Mutating a nanobody against a Bacillota sugar phosphotransferase

The starting design is a nanobody (VHH) that sits on its target through its CDR2 and CDR3 loops. The target is a protein-N(Pi)-phosphohistidine--sugar phosphotransferase from Bacillota, possibly a single domain of it.

Target: MAKRVRIIVACGSGVATSTLASQDVISVAEEYGVDYTLNKCSMVQLPSMSQTADLVLTTNNYKGDLDTPHMSVMGFVTGIGKDKLRQTLGDKLVEIANS

Starting design: QVQLQESGGGLVQAGGSLRLSCAASGRTSSINNYGWFRQAPGTEREFVAAIIAKIGRPYYADSVKGRFTISIDKAKNTVYLQMNSLKPEDTAVYYCAAFEKVIRRGEADYWGQGTQVTVSS

In silico complex, binder last:
């Protein structure tokens, strides 16, 4: 069994935005066959919450420094570049699951 | 349970090509991805290539990128490894592997019996 990837989705606004992004993240994890857990947090909580995660996904263009790997999934919210974002995220999930 | 049968191995000159096949049978709907691993005498089994069965997304070891291509024919439940520009260092027993979850190094749920590939100089 591959490693279960602990994912945090960090949102700066609205429940609907985080829910939409999370649905796409789950879809990618399932499509790529990656075992995962998913938790949501606010941007304020992110520095502390990220320490318990394997991957942080932000629904904005977060540019802060984290020790935990992170990337933006704003494309799931905006709908721009979703196909490429799905592949980038999928590859990252596979990489982490096999680390 | 899933059974894997490799074929296509043999002797080939350096610079040549071979195509390996892996036919999967049984409860293949549970398989997320397939892979090829290889083992030379006195070494550990090493990852060569893998493919996510559902979407056809391939992954390669650095040592084979640009020379080997993994593919899948979903209708036949058959995975292929096209090996081009073969080198003596590619000499090994090649194993087909199947994973119910994402690929783990050498920890497949199912293994084939292996097929010998010998690359002479």
């Amino acid at each position: 069994m591959a490693k279960r990837v602990r994912i945090i989705v960090a949102c700066g606004s609205g429940v609907a935005t985080s829910t939409l992004a999370s649905q796409d993240v789950i879809s990618v994890a399932e499509e790529y066959g990656v075992d995962y857990t998913l938790n949501k947090c606010s941007m304020v909580q992110l520095p502390s919450m990220s320490q318990t995660a394997d991957l942080v996904l932000t629904t904005n263009n977060y540019k802060g420094d984290l020790d935990t790997p992170h990337m933006s999934v704003m494309g799931f919210v905006t709908g721009i570049g979703k196909d490429k974002l799905r592949q980038t995220l999928g590859d990252k999930l596979v990489e982490i699951a096999n680390s | 349970q899933v059974q894997l049968q490799e074929s296509g191995g043999g002797l080939v000159q350096a610079g040549g090509s071979l195509r390996l096949s892996c036919a999967a049978s049984g409860r293949t709907s549970s398989i997320n991805n397939y892979g090829w691993f290889r083992q030379a005498p006195g070494t550990e089994r090493e990852f060569v290539a893998a493919i996510i069965a559902k979407i056809g997304r391939p992954y390669y070891a650095d040592s084979v990128k640009g020379r080997f291509t993994i593919s899948i024919d979903k209708a036949k439940n058959t995975v292929y490894l096209q090996m081009n520009s073969l080198k003596p260092e590619d000499t090994a027993v090649y194993y087909c592997a199947a994973f119910e979850k994402v690929i783990r190094r050498g920890e497949a749920d199912y293994w084939g019996q292996g097929t010998q590939v010998t690359v002479s100089s």

Residues are numbered sequentially along each chain, not by an antibody scheme. Nothing here is measured in a lab: both the structures and the effects of mutations are computed.

CDR2 meets a helical surface. Its Ile52 and Ile55 lie against target Tyr32, with Ile55 also touching Glu31. Arg57 rests on target Gln87 and forms a salt bridge with Asp91, while Tyr59 hydrogen-bonds to Asp91 and leans on it and Val94.

In CDR3, Lys101 pairs with target Asp35. Val102 makes a backbone-to-backbone hydrogen bond with target Gly33 and nestles against Val34 and Val94. Ile103 makes a backbone hydrogen bond to target Asn98, and Arg104 covers target Met1 and Ala2.

Each design below mutates one binder residue of the reference, meaning the best design so far.

Design 1. Does Ala53 to Trp, in CDR2, favour or disfavour binding? Prediction: it strongly favours binding. Neither side chain keeps a steady contact with the target, so the contacts do not explain the gain. The large ring may brace the loop beside Ile52. Trp53 is carried forward.

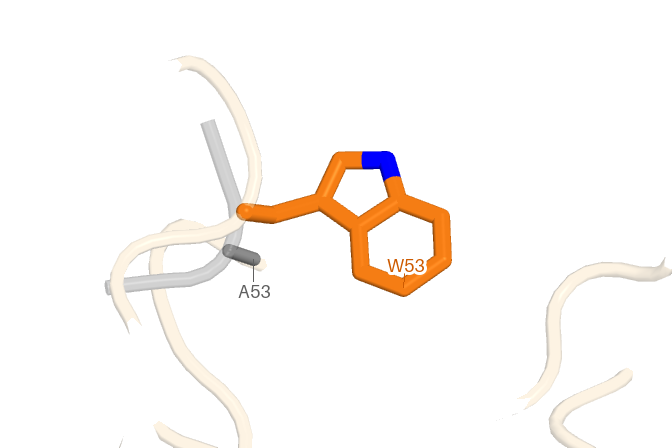
Ala53 to Trp, with the old side chain gray and the new one orange; target residues, blue in the close-ups, are too distant to draw here. Throughout, dashed lines are the polar contacts of just the one model drawn; the text follows the consensus of the predictions, so the two can differ.

Design 2. Is Asn32 to Tyr, in CDR1, expected to enhance or reduce affinity? Prediction: it reduces affinity. The asparagine grazes target Glu30, Glu31, Tyr32 and Gly33, whereas the tyrosine settles on Gly33 alone. A small polar group may fit this edge better than a bulky ring. Asn32 stays.

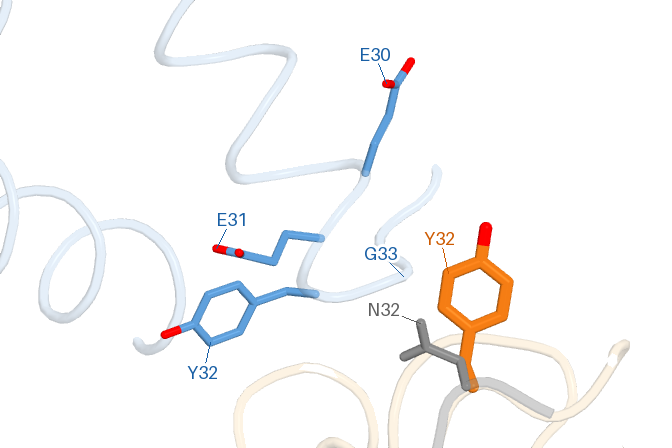
Binder Asn32 to Tyr, with target Glu30, Glu31, Tyr32 and Gly33.

Design 3. Would Arg57 to Gly, in CDR2, make the binder bind any differently from the reference? Prediction: yes, far more weakly. The variant cannot be placed on the target with confidence. Glycine has no side chain to reach target Gln87 or pair with the negative Asp91, which suggests that these contacts anchor the loop. Arg57 stays.

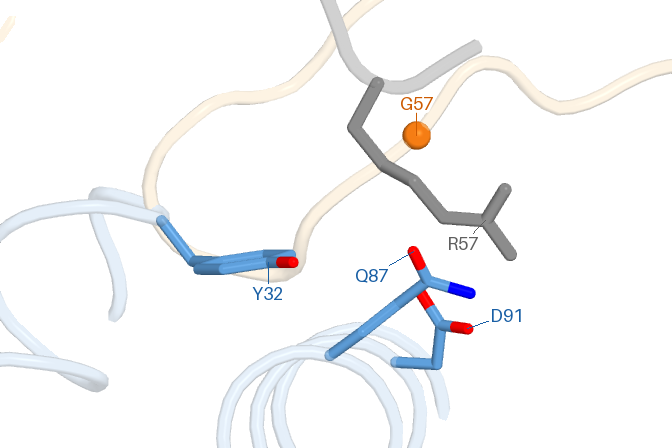
Arg57 to Gly, laid onto the earlier design's pose, with target Tyr32, Gln87 and Asp91.

Design 4. Does Arg105 to Asn, in CDR3, favour or disfavour binding? Prediction: it strongly disfavours binding. In the current reference, Arg105 makes a backbone hydrogen bond to target Asn98, while the asparagine has no lasting contact. A backbone bond needs no particular side chain, so arginine may act indirectly, perhaps by shaping the loop. Arg105 stays.

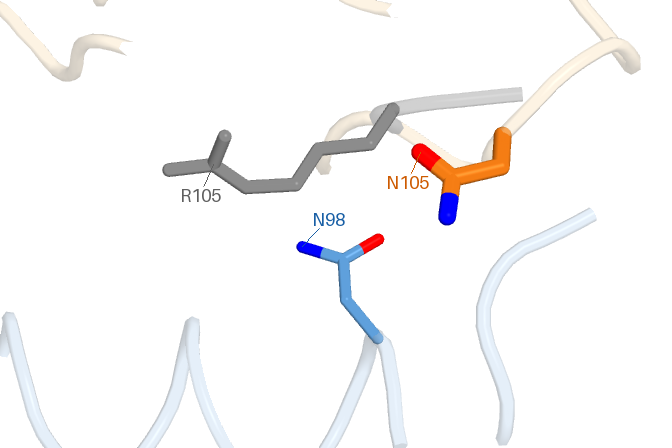
Arg105 to Asn, with target Asn98.

Design 5. Is Ile103 to Phe, in CDR3, expected to enhance or reduce affinity? Prediction: it enhances affinity. Phenylalanine keeps the backbone hydrogen bond to target Asn98 and adds packing against Val94 and Asn98. Its broad, nonpolar ring probably covers helix surface that isoleucine misses. Elsewhere, binder Asn32 gains a hydrogen bond to the backbone of target Glu31, Lys101 presses against Asp35, and Val102 gains contact with Gly33 while leaving Ala97. Phe103 joins Trp53 in the reference.

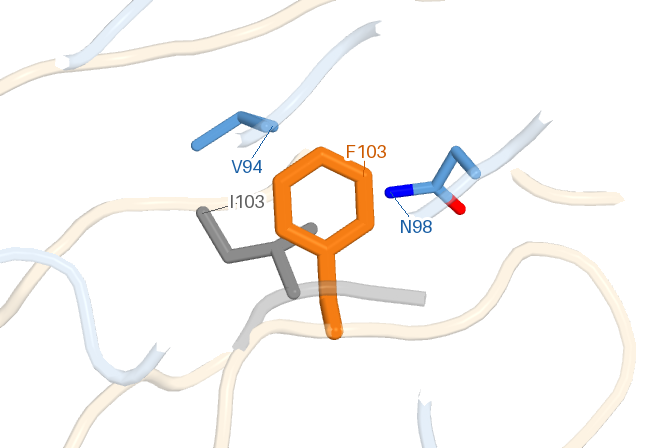
Ile103 to Phe, with target Val94 and Asn98.

Design 6. Would Arg104 to Phe, in CDR3, change how the binder binds? Prediction: yes, it binds more weakly. Arginine lies on target Met1 and Ala2, but the new ring takes over its neighbour's packing on Val94 and backbone bond to Asn98. Phe103 moves to target Ala2, and binder Asn32 loses its bond to Glu31. The loop appears to slip by a residue into a poorer fit. Arg104 stays.

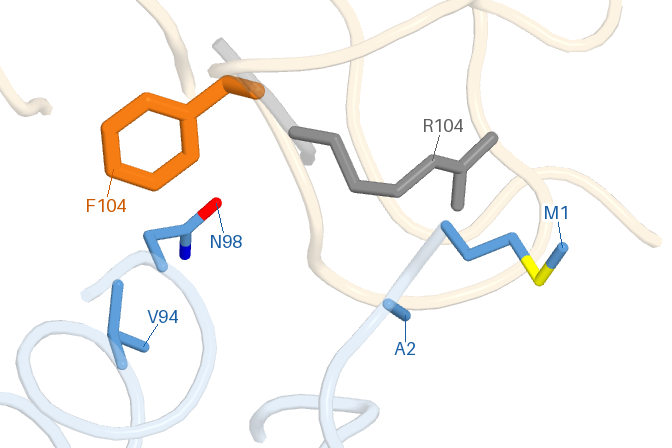
Arg104 to Phe, with target Met1, Ala2, Val94 and Asn98.

Design 7. Does Arg104 to Gln favour or disfavour binding? Prediction: it does neither. The shorter, neutral glutamine still touches target Ala2 but no longer Met1, and binder Asn32 trades its bond to Glu31 for packing on Gly33. Neither that bond nor a positive charge at 104 seems essential. The reference is unchanged.

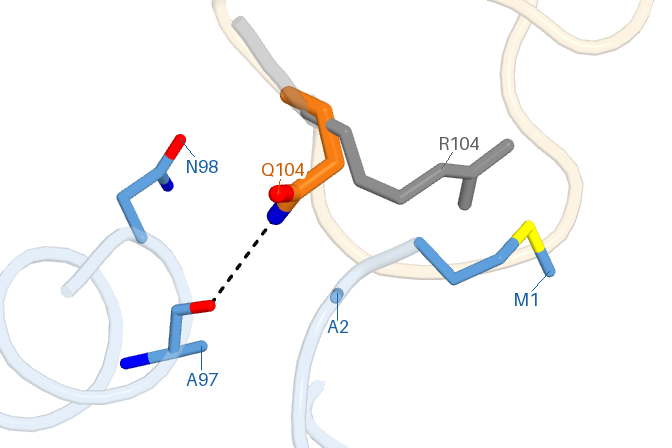
Arg104 to Gln, with target Met1, Ala2, Ala97 and Asn98.

Design 8. Is Asn33 to Ala, in CDR1, expected to enhance or reduce affinity? Prediction: it enhances affinity. Neither residue steadily touches the target, and the only contact change is that Lys101 stops packing against target Asp35, which does not explain a gain. The smaller side chain may let the binder's loops settle together. Ala33 is carried forward.

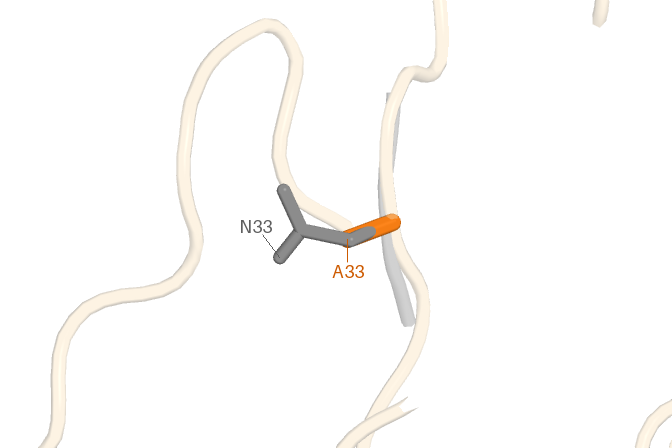
Binder Asn33 to Ala, with no target residue near enough to draw.

Design 9. Would Arg105 to Val make the binder bind any differently? Prediction: yes, far more weakly. Valine keeps the backbone bond to target Asn98, so that bond alone is not enough. Val102 loses its backbone pairing with target Gly33, Arg104 leaves Ala2, and binder Asn32 loses its bond to Glu31. New contacts, from Arg57 to target Tyr32 and from Arg104 to the backbone of Ser99, do not compensate. As with asparagine, a short, uncharged side chain may fail to hold CDR3 in place. Arg105 stays.

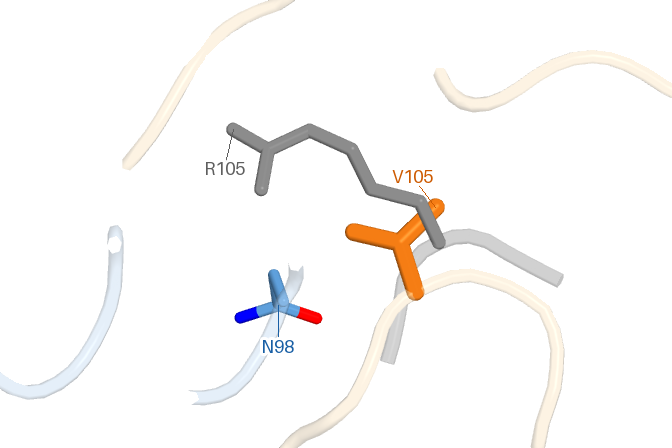
Arg105 to Val, with target Asn98.

Design 10. Does Tyr59 to Arg, in CDR2, favour or disfavour binding? Prediction: it strongly disfavours binding. No reliable bound arrangement emerges. Arginine could in principle pair with target Asp91, but tyrosine both hydrogen-bonds to it and lays a flat ring against Asp91 and Val94. A flexible, charged chain probably cannot do both jobs. Tyr59 stays.

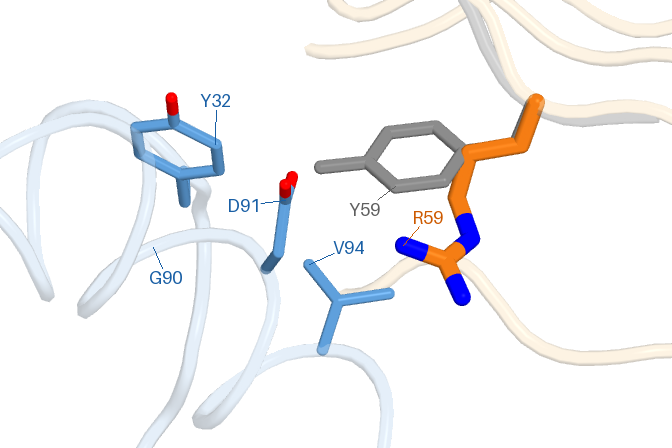
Tyr59 to Arg, laid onto the earlier design's pose, with target Tyr32, Gly90, Asp91 and Val94.

Design 11. Is Pro58 to Thr, in CDR2, expected to enhance or reduce affinity? Prediction: neither. Although position 58 lies between residues that grip target Asp91, neither proline nor threonine engages the target. Arg57 picks up contact with target Tyr32, to no clear benefit. The loop apparently does not need proline's rigidity, but the reference keeps Pro58.

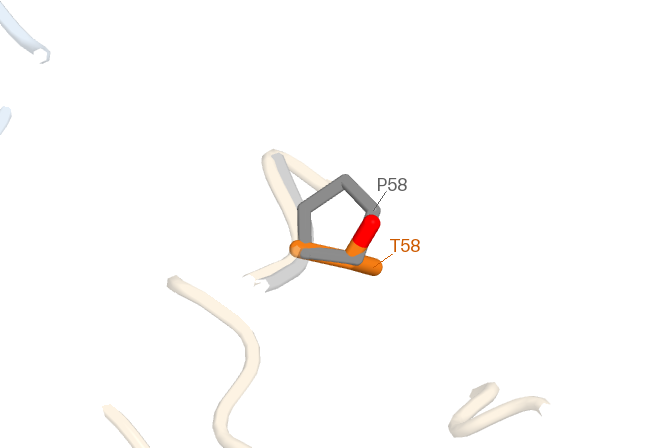
Pro58 to Thr, with no target residue near enough to draw.

Design 12. Would Tyr59 to Val change how the binder binds? Prediction: yes, it binds far more weakly. Its position on the target becomes uncertain. Valine is nonpolar, like target Val94, but it is short and has no hydroxyl for Asp91. Together with the arginine result, this suggests that the site wants a ring with a hydrogen-bonding tip. Tyr59 stays.

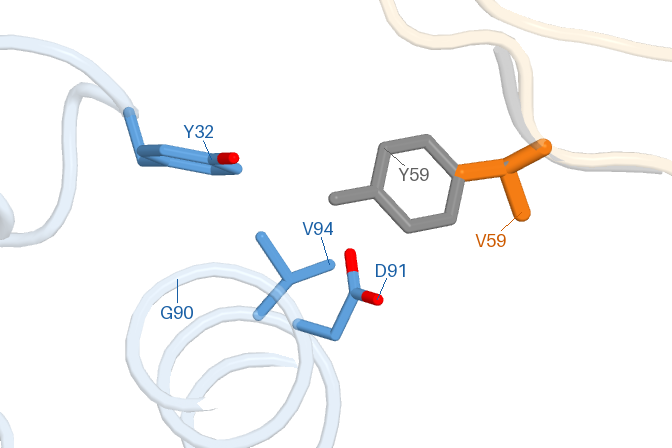
Tyr59 to Val, laid onto the earlier design's pose, with target Tyr32, Gly90, Asp91 and Val94.

Design 13. Does Ile55 to Val, in CDR2, favour or disfavour binding? Prediction: it does neither. Valine lies against target Glu31 and Tyr32 just as isoleucine does, and Arg57 also comes to touch Tyr32. A slightly smaller branched, nonpolar side chain seems sufficient. The reference keeps Ile55.

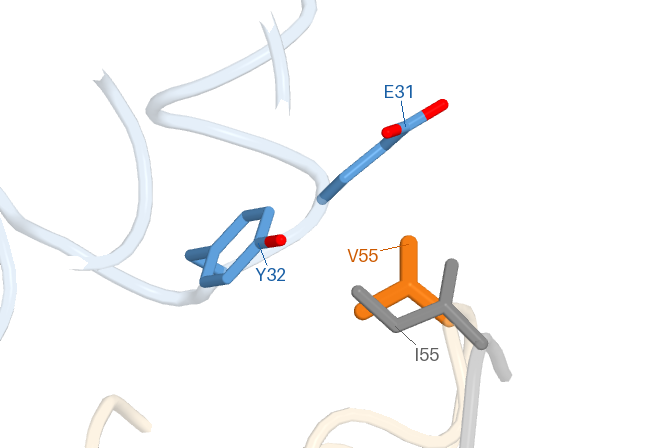
Ile55 to Val, with target Glu31 and Tyr32.

Design 14. Is Ile52 to Thr, in CDR2, expected to enhance or reduce affinity? Prediction: it greatly reduces affinity. The binder no longer docks convincingly. Isoleucine offers target Tyr32 a nonpolar surface, while threonine is shorter and brings a hydroxyl. The loss of size, the added polarity or both may spoil that fit. Ile52 stays.

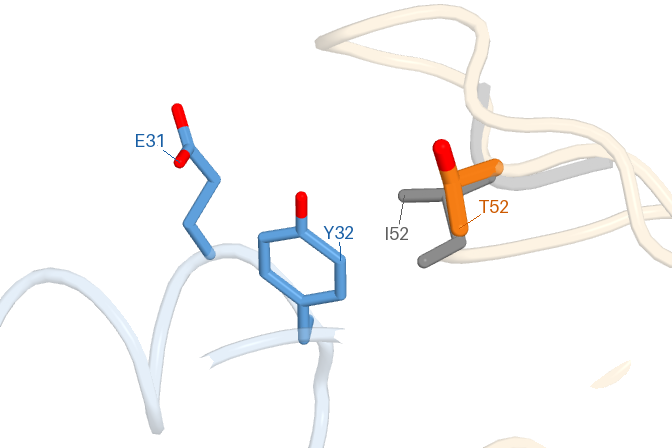
Ile52 to Thr, laid onto the earlier design's pose, with target Glu31 and Tyr32.

Design 15. Would Arg104 to Tyr make the binder bind any differently? Prediction: yes, more strongly. Tyrosine keeps the contacts with target Met1 and Ala2 and extends to Asn98, against which Arg105 now packs too. Why does it differ from phenylalanine? Like arginine and glutamine, it has a polar tip, which may keep it from sliding into Phe103's place, while its ring adds packing surface. Tyr104 is carried forward.

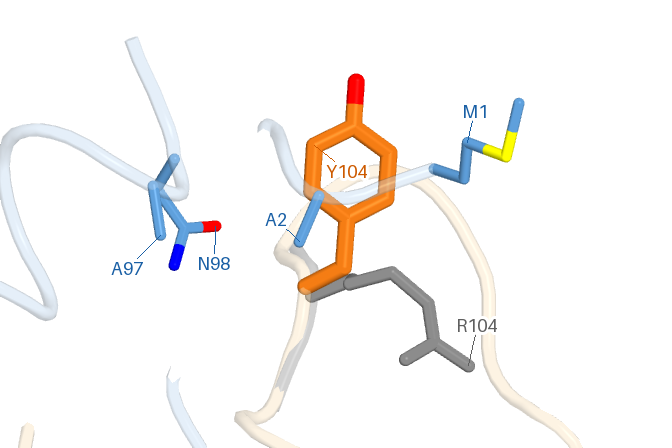
Arg104 to Tyr, with target Met1, Ala2, Ala97 and Asn98.

Design 16. With Tyr104 in place, does Tyr59 to Arg favour or disfavour binding? Prediction: it strongly disfavours binding. Once again there is no dependable placement. The added CDR3 packing apparently cannot replace Tyr59's hold on target Asp91 and Val94. Tyr59 stays.

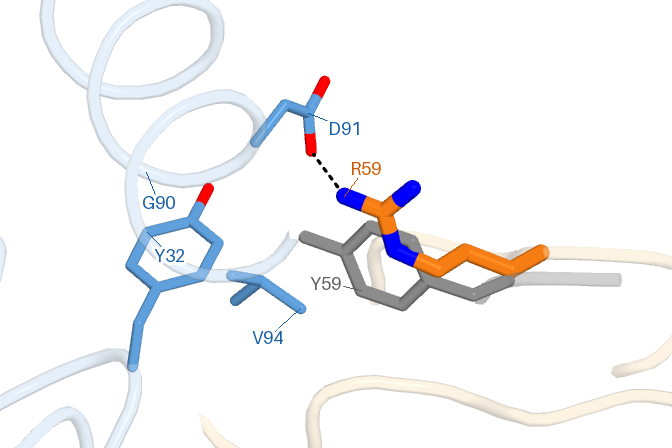
Tyr59 to Arg, with target Tyr32, Gly90, Asp91 and Val94.

Design 17. Is Arg57 to Tyr expected to enhance or reduce affinity? Prediction: it greatly reduces affinity. No trustworthy complex results. Tyrosine has the bulk that glycine lacks, but neither can form arginine's salt bridge with target Asp91. Positive charge at the end of a long side chain is therefore the likely requirement. Arg57 stays.

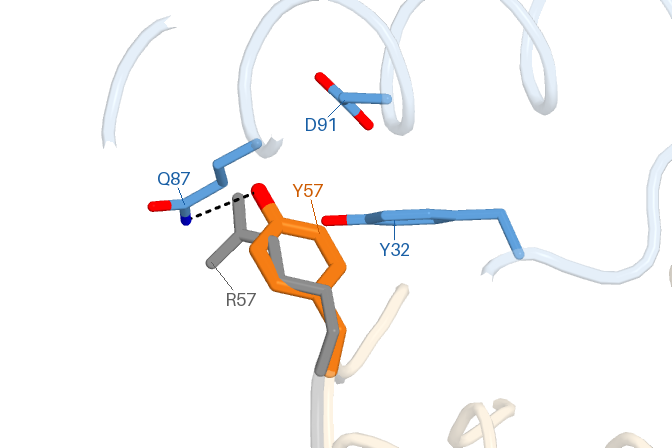
Arg57 to Tyr, with target Tyr32, Gln87 and Asp91.

The best design overall is design 15, which combines Asn33 to Ala, Ala53 to Trp, Ile103 to Phe and Arg104 to Tyr. It is predicted to bind far better than the starting design, with a confidently modelled interface.

Final design: QVQLQESGGGLVQAGGSLRLSCAASGRTSSINAYGWFRQAPGTEREFVAAIIWKIGRPYYADSVKGRFTISIDKAKNTVYLQMNSLKPEDTAVYYCAAFEKVFYRGEADYWGQGTQVTVSS

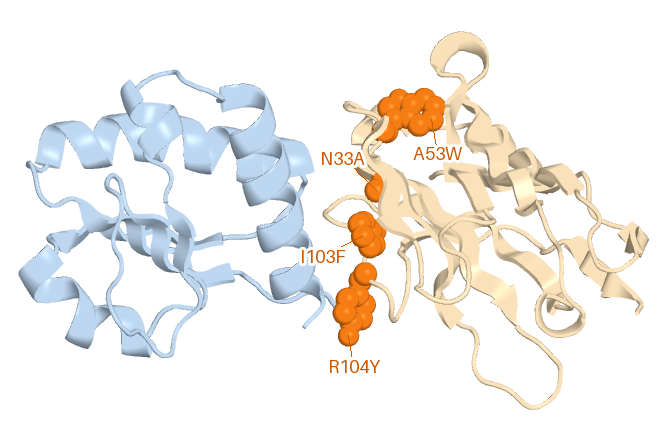
The whole final complex, with the target pale blue, the binder pale orange and the side chains that differ from the start as orange spheres.

What does this target want from a binder? In CDR2, the predictions favour Arg57 for its charge and Tyr59 for its ring and hydroxyl, both directed at target Asp91. Against target Tyr32 they favour branched, nonpolar side chains: isoleucine at 52, and isoleucine or valine at 55.

In CDR3, they favour Phe103 on target Val94, Tyr104 across Met1, Ala2 and Asn98, and a long, charged Arg105 beside Asn98. Lys101 pairs with target Asp35 and Val102 lies along Gly33, Val34 and Val94, though neither binder residue is tested by mutation. Trp53 and Ala33 are favoured without steady target contact, so residues behind the interface deserve attention too.

The predictions argue most strongly against removing the charge at 57, replacing Tyr59, putting a small polar residue at 52, or putting a short, neutral one at 105. Less strongly, they argue against tyrosine at binder position 32 and phenylalanine at 104.